The target is an Rrf2 family transcriptional regulator from an Anaerolineales bacterium, possibly just one domain of that protein. The site takes in its N-terminal strand and first helix, a long helix near the C-terminus, and the tail beyond.

Target sequence: MFQVSRRVDYAVRLMIVLSQMPEGSRQTTRLLAKKTGISKPFLHKIAADLVKADLVNTYAGPTGGLELARRPEEITMRHIVEAIERPIVLDPCTARPEACRELTDQVHSYWETLQDAIVRQLDDTPLTALGEGIF

Starting minibinder sequence: GLVLEVEETVEEDGYRLKVRVRQDPAKDGVALAFTFIKFEDGSIRMFLYVVILSPAERKKGRVSDKILREIVRQAVRNAVEEYEEAKEEEDDD

This is the structural model for those sequences.
Amino acid sequence: MFQVSRRVDYAVRLMIVLSQMPEGSRQTTRLLAKKTGISKPFLHKIAADLVKADLVNTYAGPTGGLELARRPEEITMRHIVEAIERPIVLDPCTARPEACRELTDQVHSYWETLQDAIVRQLDDTPLTALGEGIF
Amino acid sequence: GLVLEVEETVEEDGYRLKVRVRQDPAKDGVALAFTFIKFEDGSIRMFLYVVILSPAERKKGRVSDKILREIVRQAVRNAVEEYEEAKEEEDDD
């Protein structure tokens, strides 16, 4: 087993918190940082990536903050992971060229098949699956 | 949908934590384990684990209890470390 990056975990955590808010409400970065346990500088960086991916909207001013840009059921784990990270790459020949030894097409195909399986699993998991049943 | 595989209370380093592990149904020998840890102050940490299933786990279609126990141990340790780091950053402000 392996754990995804801390940035991905933070992004998912932020998106879950946003999904639990009433539709149309905006949450300040200060409140979100407190609820998620993410430092404000880190939260700003993560939010910027999520805005660039059209998952979150930001608003300036006293009534500003963050909100989801799409409905939670339209957002998948794949959307969040790819907003923070480059596409997942498992093939040693791509990820670590020095580990790429005379691998056969069958071994190369195995890594691609595994990568596709992970991406499909992420895309089959909507944000709503995580928000309502946590606790 | 996600299946709740673990639900328990854990005490670690003076913290009382609620832990839930939800697993996506295994497909093509891969399972996603979403591990949620709730502190008494209501804050939640989430850790995503990717599990490549053993032949026995593939046959059952789920992550083994041994691997689930290791996931919980790692997630609890990581959650406490992260929580204490966050408190230190607040004190520096």
């Amino acid at each position: 087993m392996f754990q995804v990056s801390r940035r991905v975990d933070y992004a998912v955590r932020l998106m879950i918190v946003l999904s639990q808010m009433p539709e149309g409400s905006r949450q300040t970065t200060r409140l979100l940082a407190k609820k998620t346990g993410i430092s404000k500088p880190f939260l700003h960086k993560i939010a910027a990536d999520l805005v660039k991916a059209d998952l979150v909207n930001t608003y300036a001013g006293p009534t500003g903050g963050l909100e989801l840009a799409r409905r939670p059921e339209e957002i998948t784990m794949r959307h969040i992971v790819e907003a923070i990270e480059r596409p997942i790459v498992l093939d040693p020949c791509t990820a670590r060229p020095e580990a790429c030894r005379e691998l056969t097409d069958q071994v190369h195909s195995y890594w691609e098949t595994l990568q596709d399986a992970i991406v499909r699993q992420l895309d089959d998991t909507p944000l709503t699956a995580l928000g309502e049943g946590i606790f | 949908g996600l299946v709740l595989e673990v639900e328990e209370t854990v005490e670690e380093d003076g913290y009382r934590l609620k832990v839930r592990v939800r697993q996506d149904p295994a497909k093509d020998g891969v399972a996603l384990a979403f591990t949620f840890i709730k502190f008494e102050d209501g804050s939640i940490r989430m850790f995503l684990y990717v599990v490549i299933l053993s032949p026995a786990e593939r046959k059952k279609g789920r992550v083994s209890d041994k691997i689930l126990r290791e996931i919980v141990r790692q997630a609890v340790r990581n959650a406490v470390e992260e929580y204490e780091e966050a408190k230190e950053e607040e004190d520096d402000d």

The 93-residue binder meets this site with a beta sheet and a helix. All structures are computed, and each mutation's effect is inferred from those predictions rather than measured. Every candidate modifies the running best, initially the starting design. Mutated residues are always the binder's, and the partners they touch are the target's.

We begin with p.Lys18His, in the second strand, where lysine rests against target Phe135. The mutation is predicted neither to help nor to hurt binding, and the running best stands. Histidine keeps the contact, suggesting that either side chain can cover this ring.

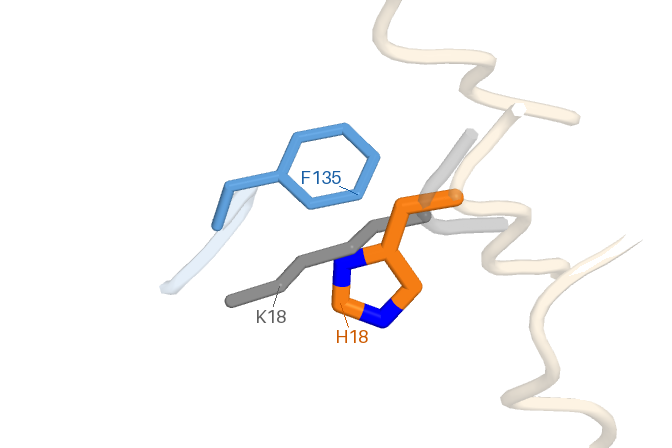
p.Lys18His beside target Phe135, with the old side chain gray, the new one orange and target residues blue. The close-ups each come from a single predicted structure, whose polar contacts are dashed; the discussion ignores those that don't recur across predictions.

In p.Asn78Phe, the helix loses an asparagine that hydrogen bonds to target Gln3. Following this mutation, the binder is expected to bind far less tightly. No reliable complex emerges, plausibly because a bulky ring cannot replace a small polar partner for glutamine.

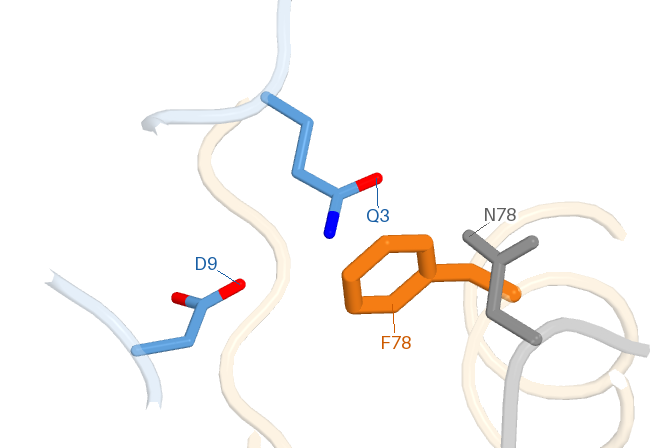
p.Asn78Phe overlaid on the earlier pose, near target Gln3 and Asp9.

Next comes p.Ser43Lys/p.Arg45Lys/p.Leu48Asp/p.Glu70Met. Ser43 grazes target Lys35, Arg45 lies against Arg13, and Glu70 touches Met1. Leu48, in the fourth strand, pairs backbones with Val4 and hydrogen bonds through its backbone to Asp9. Predicted binding deteriorates sharply, and the binder's placement becomes uncertain. Aspartate in hydrophobic surroundings near target Asp9 is a suspect, though not tested alone.

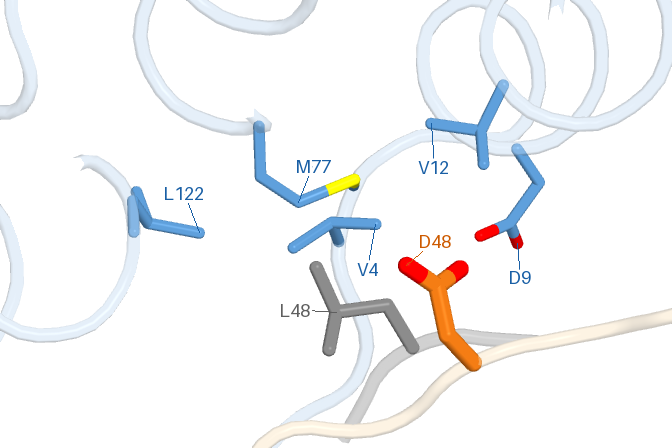
p.Leu48Asp overlaid on the earlier pose, near target Val4, Asp9 and Val12.

Now consider p.Arg20Phe/p.Phe34Leu/p.Met46Tyr/p.Val50Asn. Arg20 hydrogen bonds to the target's Ile134 backbone, Phe34 contacts Met77, Thr125 and Leu130, Met46 touches Val12, and Val50 meets Phe2 and Ile118. The set appears strongly unfavorable to predicted binding. There is no dependable pose, and the reshaping of several hydrophobic contacts may be responsible.

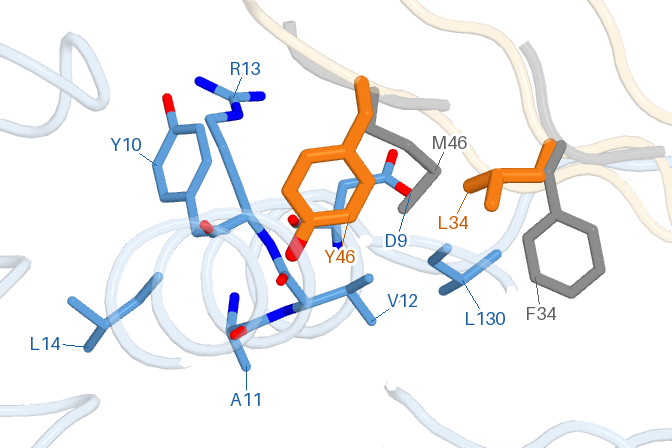
p.Met46Tyr/p.Phe34Leu overlaid on the earlier pose, near target Val12, Arg13 and Leu130.

Binding is evaluated for p.Leu32Glu, at a third-strand leucine nestled against target Gln121 and Leu122. The mutation hurts predicted binding badly. Glutamate keeps both contacts and adds a hydrogen bond to Thr125, but that probably cannot repay the cost of burying a charge.

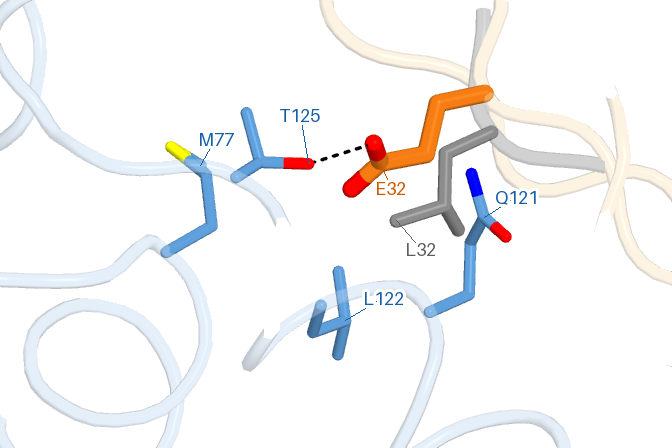
p.Leu32Glu with target Gln121, Leu122 and Thr125.

With p.Arg45Gln we return to the arginine beside target Arg13, a pairing of like charges. This binder is expected to bind about as tightly as the running best, which is retained. Glutamine still touches Arg13, so the repulsion it removes apparently costs little.

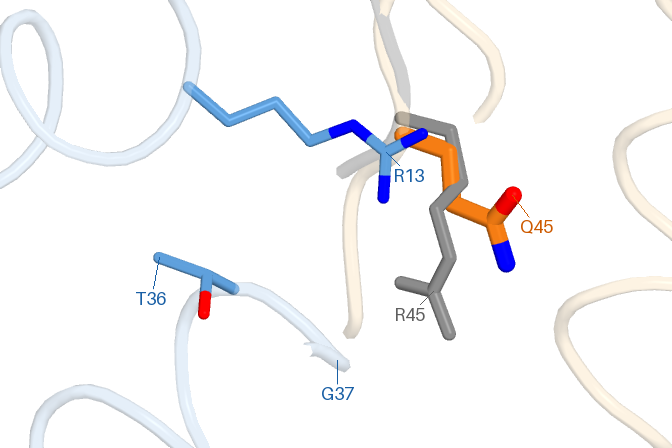
p.Arg45Gln with target Arg13, Thr36 and Gly37.

The mutation p.Glu82Pro replaces a helix residue that touches target Tyr10 and forms a salt bridge with Arg13. Modelled binding deteriorates. Proline makes no lasting contact, and two other links vanish: binder Glu85 to target Arg6, and binder Leu48 to target Asp9. Besides removing a charge, proline may distort the helix.

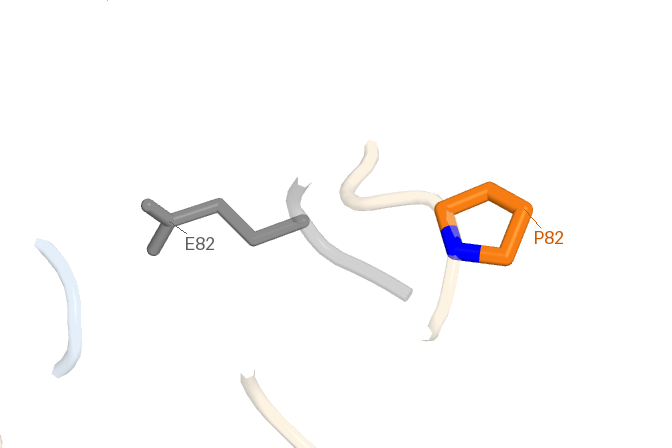
p.Glu82Pro, with the old binder overlaid on the new pose and no target residue close enough to draw.

Glu82 changes again in p.Phe36Tyr/p.Phe47Tyr/p.Tyr49Arg/p.Glu82Leu. Phe36 contacts target Ile134 and Phe135, Phe47 brushes Gln3 and Asp9, and Tyr49 lies on Gln3. The combination seems unfavorable to predicted binding. Tyr36 gains a hydrogen bond to the Leu130 backbone and Arg49 reaches Met1, but Leu82 forms no salt bridge. Binder Leu48 also loses its pairing with target Val4, and binder Asn78 its bond to Gln3. These losses likely outweigh the gains.

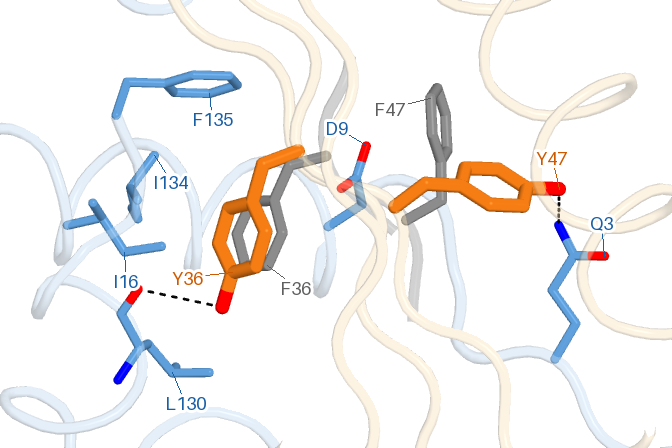
p.Phe36Tyr/p.Phe47Tyr with target Asp9, Leu130, Ile134 and Phe135.

Binding is next evaluated for p.Gly29Phe, at a loop glycine with no lasting target contact. The mutation is predicted to help, and this candidate becomes the running best. The ring settles against target Thr113, Leu114 and Ala117, probably burying a largely nonpolar patch of the long helix. Contacts with the target's tail also rearrange.

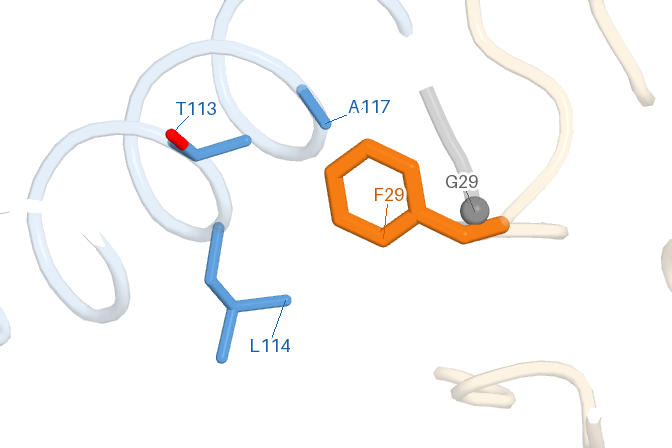
p.Gly29Phe with target Thr113, Leu114 and Ala117.

The candidate p.Arg45Phe puts a ring in place of the arginine facing target Arg13. It is expected to bind much less tightly. Phenylalanine still touches Arg13, while contacts shift along the target's tail, and neither observation clearly explains the drop. Since glutamine is tolerated, this spot may prefer a flexible polar side chain.

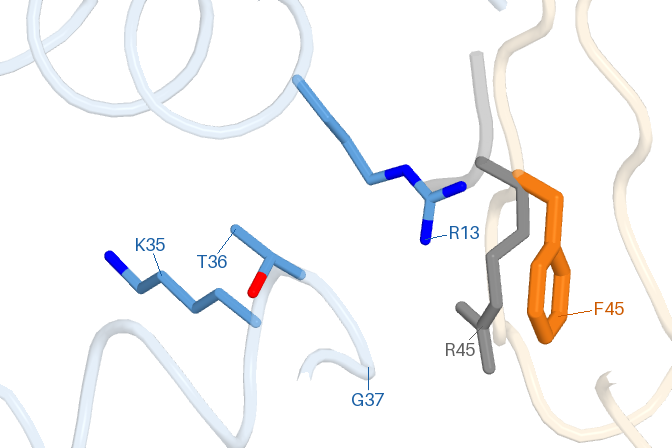
p.Arg45Phe with target Arg13, Lys35 and Thr36.

Take p.Lys18Arg/p.Phe34Trp/p.Arg45Leu/p.Glu70Asn. Lys18 now hydrogen bonds to the target's Gly133 backbone, Phe34 sits among Met77, Thr125 and Leu130, Arg45 faces Arg13, and Glu70 touches Met1. Computed binding deteriorates steeply, leaving no trustworthy pose. Tryptophan may overfill its pocket, though the other mutations could contribute.

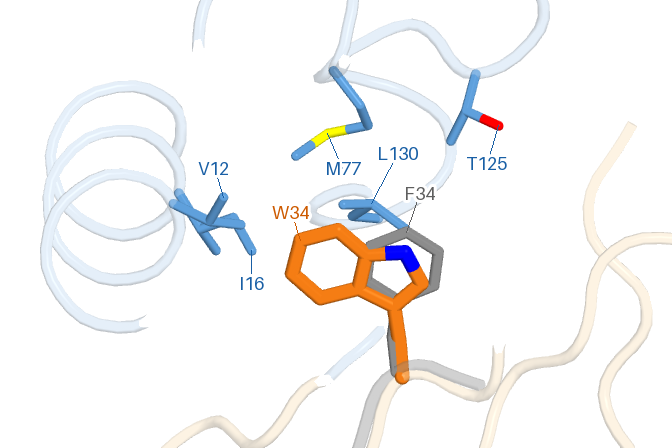
p.Phe34Trp overlaid on the earlier pose, near target Met77, Thr125 and Leu130.

In p.Val50Thr, the valine being replaced pairs backbones with target Phe2 and contacts both Phe2 and Ile118. The mutation appears highly unfavorable to predicted binding, and the model cannot place the binder reliably. Threonine has nearly valine's shape, so the likely problem is a hydroxyl in a hydrophobic spot.

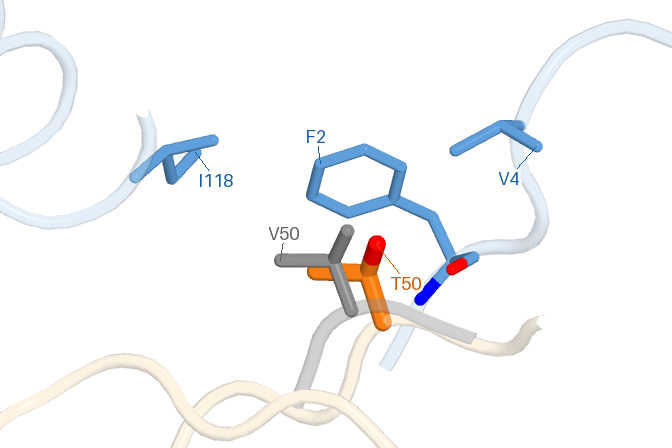
p.Val50Thr overlaid on the earlier pose, near target Phe2, Val4 and Ile118.

We evaluate binding for p.Val30Ala/p.Leu32Lys/p.Met46Phe/p.Val50Arg. Val30 contacts target Ala117 and Ile118, Leu32 meets Gln121 and Leu122, Met46 touches Asp9, Val12 and Arg13, and Val50 meets Phe2 and Ile118. The set hurts predicted binding severely and yields no convincing complex. Charges at positions 32 and 50 are plausible causes, given the single mutations there.

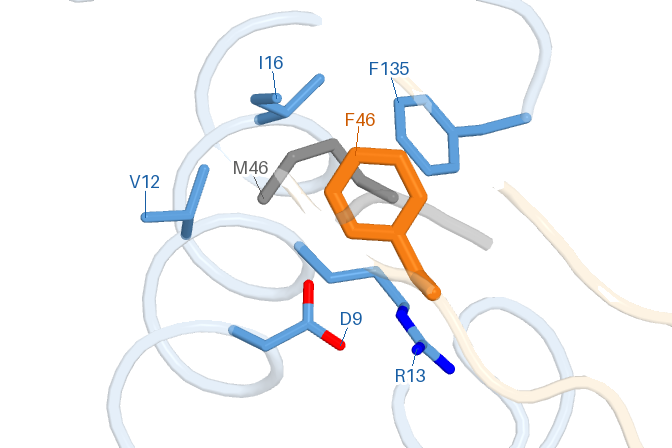
p.Met46Phe with target Asp9, Val12 and Arg13.

Then comes p.Phe36Met/p.Ile44Phe/p.Arg45Leu/p.Val51Phe. Phe36 contacts target Ile16, Leu130, Ile134 and Phe135, Ile44 pairs backbones with Lys35, Arg45 faces Arg13, and Val51 skims Met1. This binder is expected to bind far less tightly, and its position is unresolved. All the replacements are hydrophobic, so shape may matter as much as oiliness.

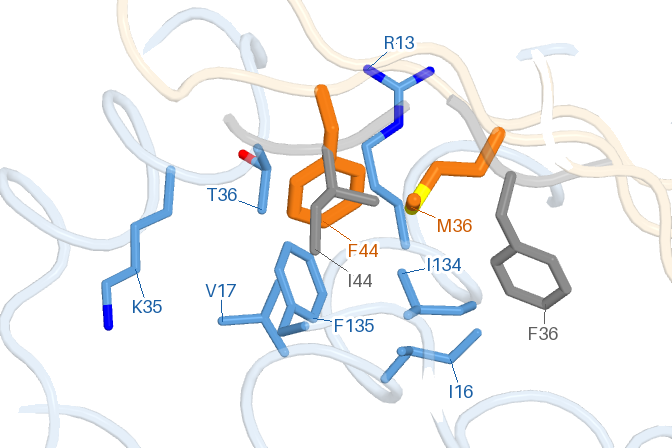
p.Ile44Phe/p.Phe36Met with target Ile16, Lys35, Ile134 and Phe135.

In p.Glu5Gln/p.Arg16Pro/p.Asp24Asn/p.Met46Leu, Glu5 has no lasting target contact, Arg16 touches Phe135, loop residue Asp24 sits near the like-charged Asp124, and Met46 contacts Asp9, Val12 and Arg13. Predicted binding improves, and all four mutations enter the running best. Asn24 hydrogen bonds to target Gln121, Leu46 keeps Val12 and Arg13, and Gln5 and Pro16 make no steady contact. Charge relief and a better-fitting leucine are both possible reasons, but neither is isolated.

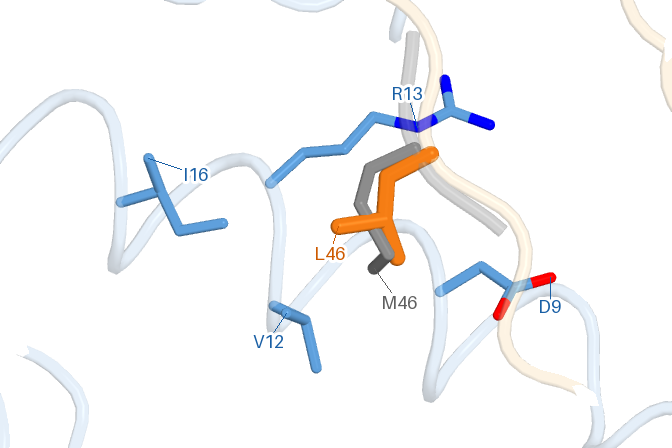
p.Met46Leu with target Asp9, Val12, Arg13 and Ile16.

Consider p.Arg20Phe/p.Phe47Arg/p.Leu48His/p.Tyr49Leu. Arg20 bonds to the target's Ile134 backbone, Phe47 touches Asp9, Leu48 pairs with Val4, and Tyr49 covers Met1 and Gln3. These mutations seem very unfavorable to predicted binding. With no secure pose to inspect, we can only suspect that rewriting three consecutive residues upsets the strand pairing.

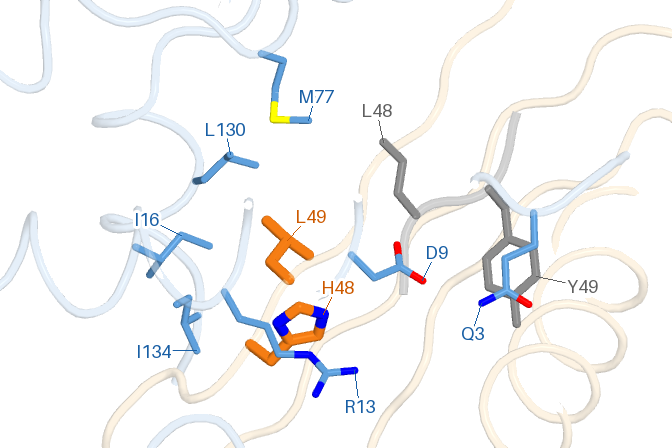
p.Leu48His/p.Tyr49Leu overlaid on the earlier pose, near target Gln3, Asp9 and Met77.

Binding is evaluated for p.Asn24Asp/p.Phe29Gly/p.Phe34Tyr/p.Leu46Pro. Asn24 bonds to target Gln121, Phe29 covers Thr113, Leu114 and Ala117, Phe34 meets Met77, Thr125 and Leu130, and Leu46 touches Val12 and Arg13. The set greatly hurts predicted binding. Asp24 bonds to Thr125 instead and Tyr34 keeps its neighbors, but Gly29 leaves the helix patch bare. Pro46 loses Val12 and the backbone hydrogen bond to Arg13. The lost packing probably contributes, along with proline's poor fit in a strand.

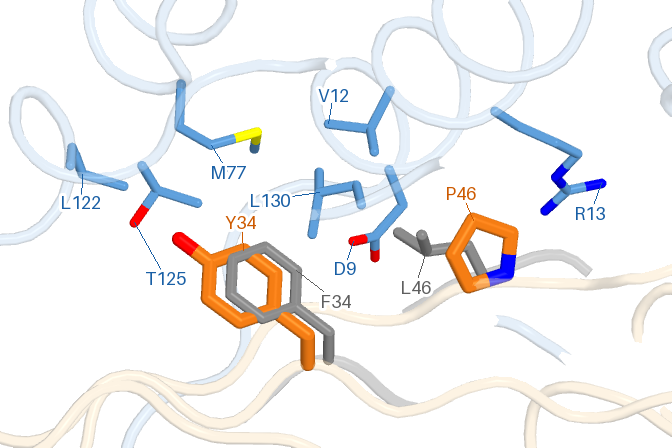
p.Phe34Tyr/p.Leu46Pro with target Val12, Arg13, Met77 and Leu130.

The overall best design carries p.Glu5Gln/p.Arg16Pro/p.Asp24Asn/p.Gly29Phe/p.Met46Leu. Its interface is modelled with confidence, and its predicted binding is far better than that of the starting design.

Final sequence: GLVLQVEETVEEDGYPLKVRVRQNPAKDFVALAFTFIKFEDGSIRLFLYVVILSPAERKKGRVSDKILREIVRQAVRNAVEEYEEAKEEEDDD

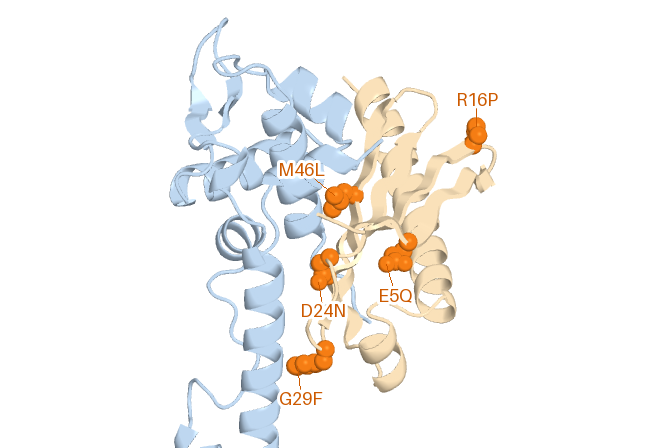
The whole final complex, with the target pale blue, the binder pale orange and side chains that differ from the start as orange spheres.

For this target, the predictions favor a binder strand that pairs with target Phe2 and Val4 through hydrophobic Val50 and Leu48. Along the target's long helix, they favor a ring at binder position 29 and aliphatic side chains at 30 and 32. The best design also keeps binder Phe34 and Phe36 against the target's tail and Leu46 against target Val12, although those positions change only alongside others.

Around this core, the predictions favor polar partners: binder Asn78 for target Gln3, and binder Glu82 for target Arg13. Binder Glu85 with target Arg6 and binder Asp28 with target Arg120 add salt bridges that are not tested directly. Binder position 18 tolerates histidine, and 45 tolerates glutamine. The changes to avoid are a charge at 32, even modest polarity at 50, phenylalanine at 45 or 78, and proline at 82.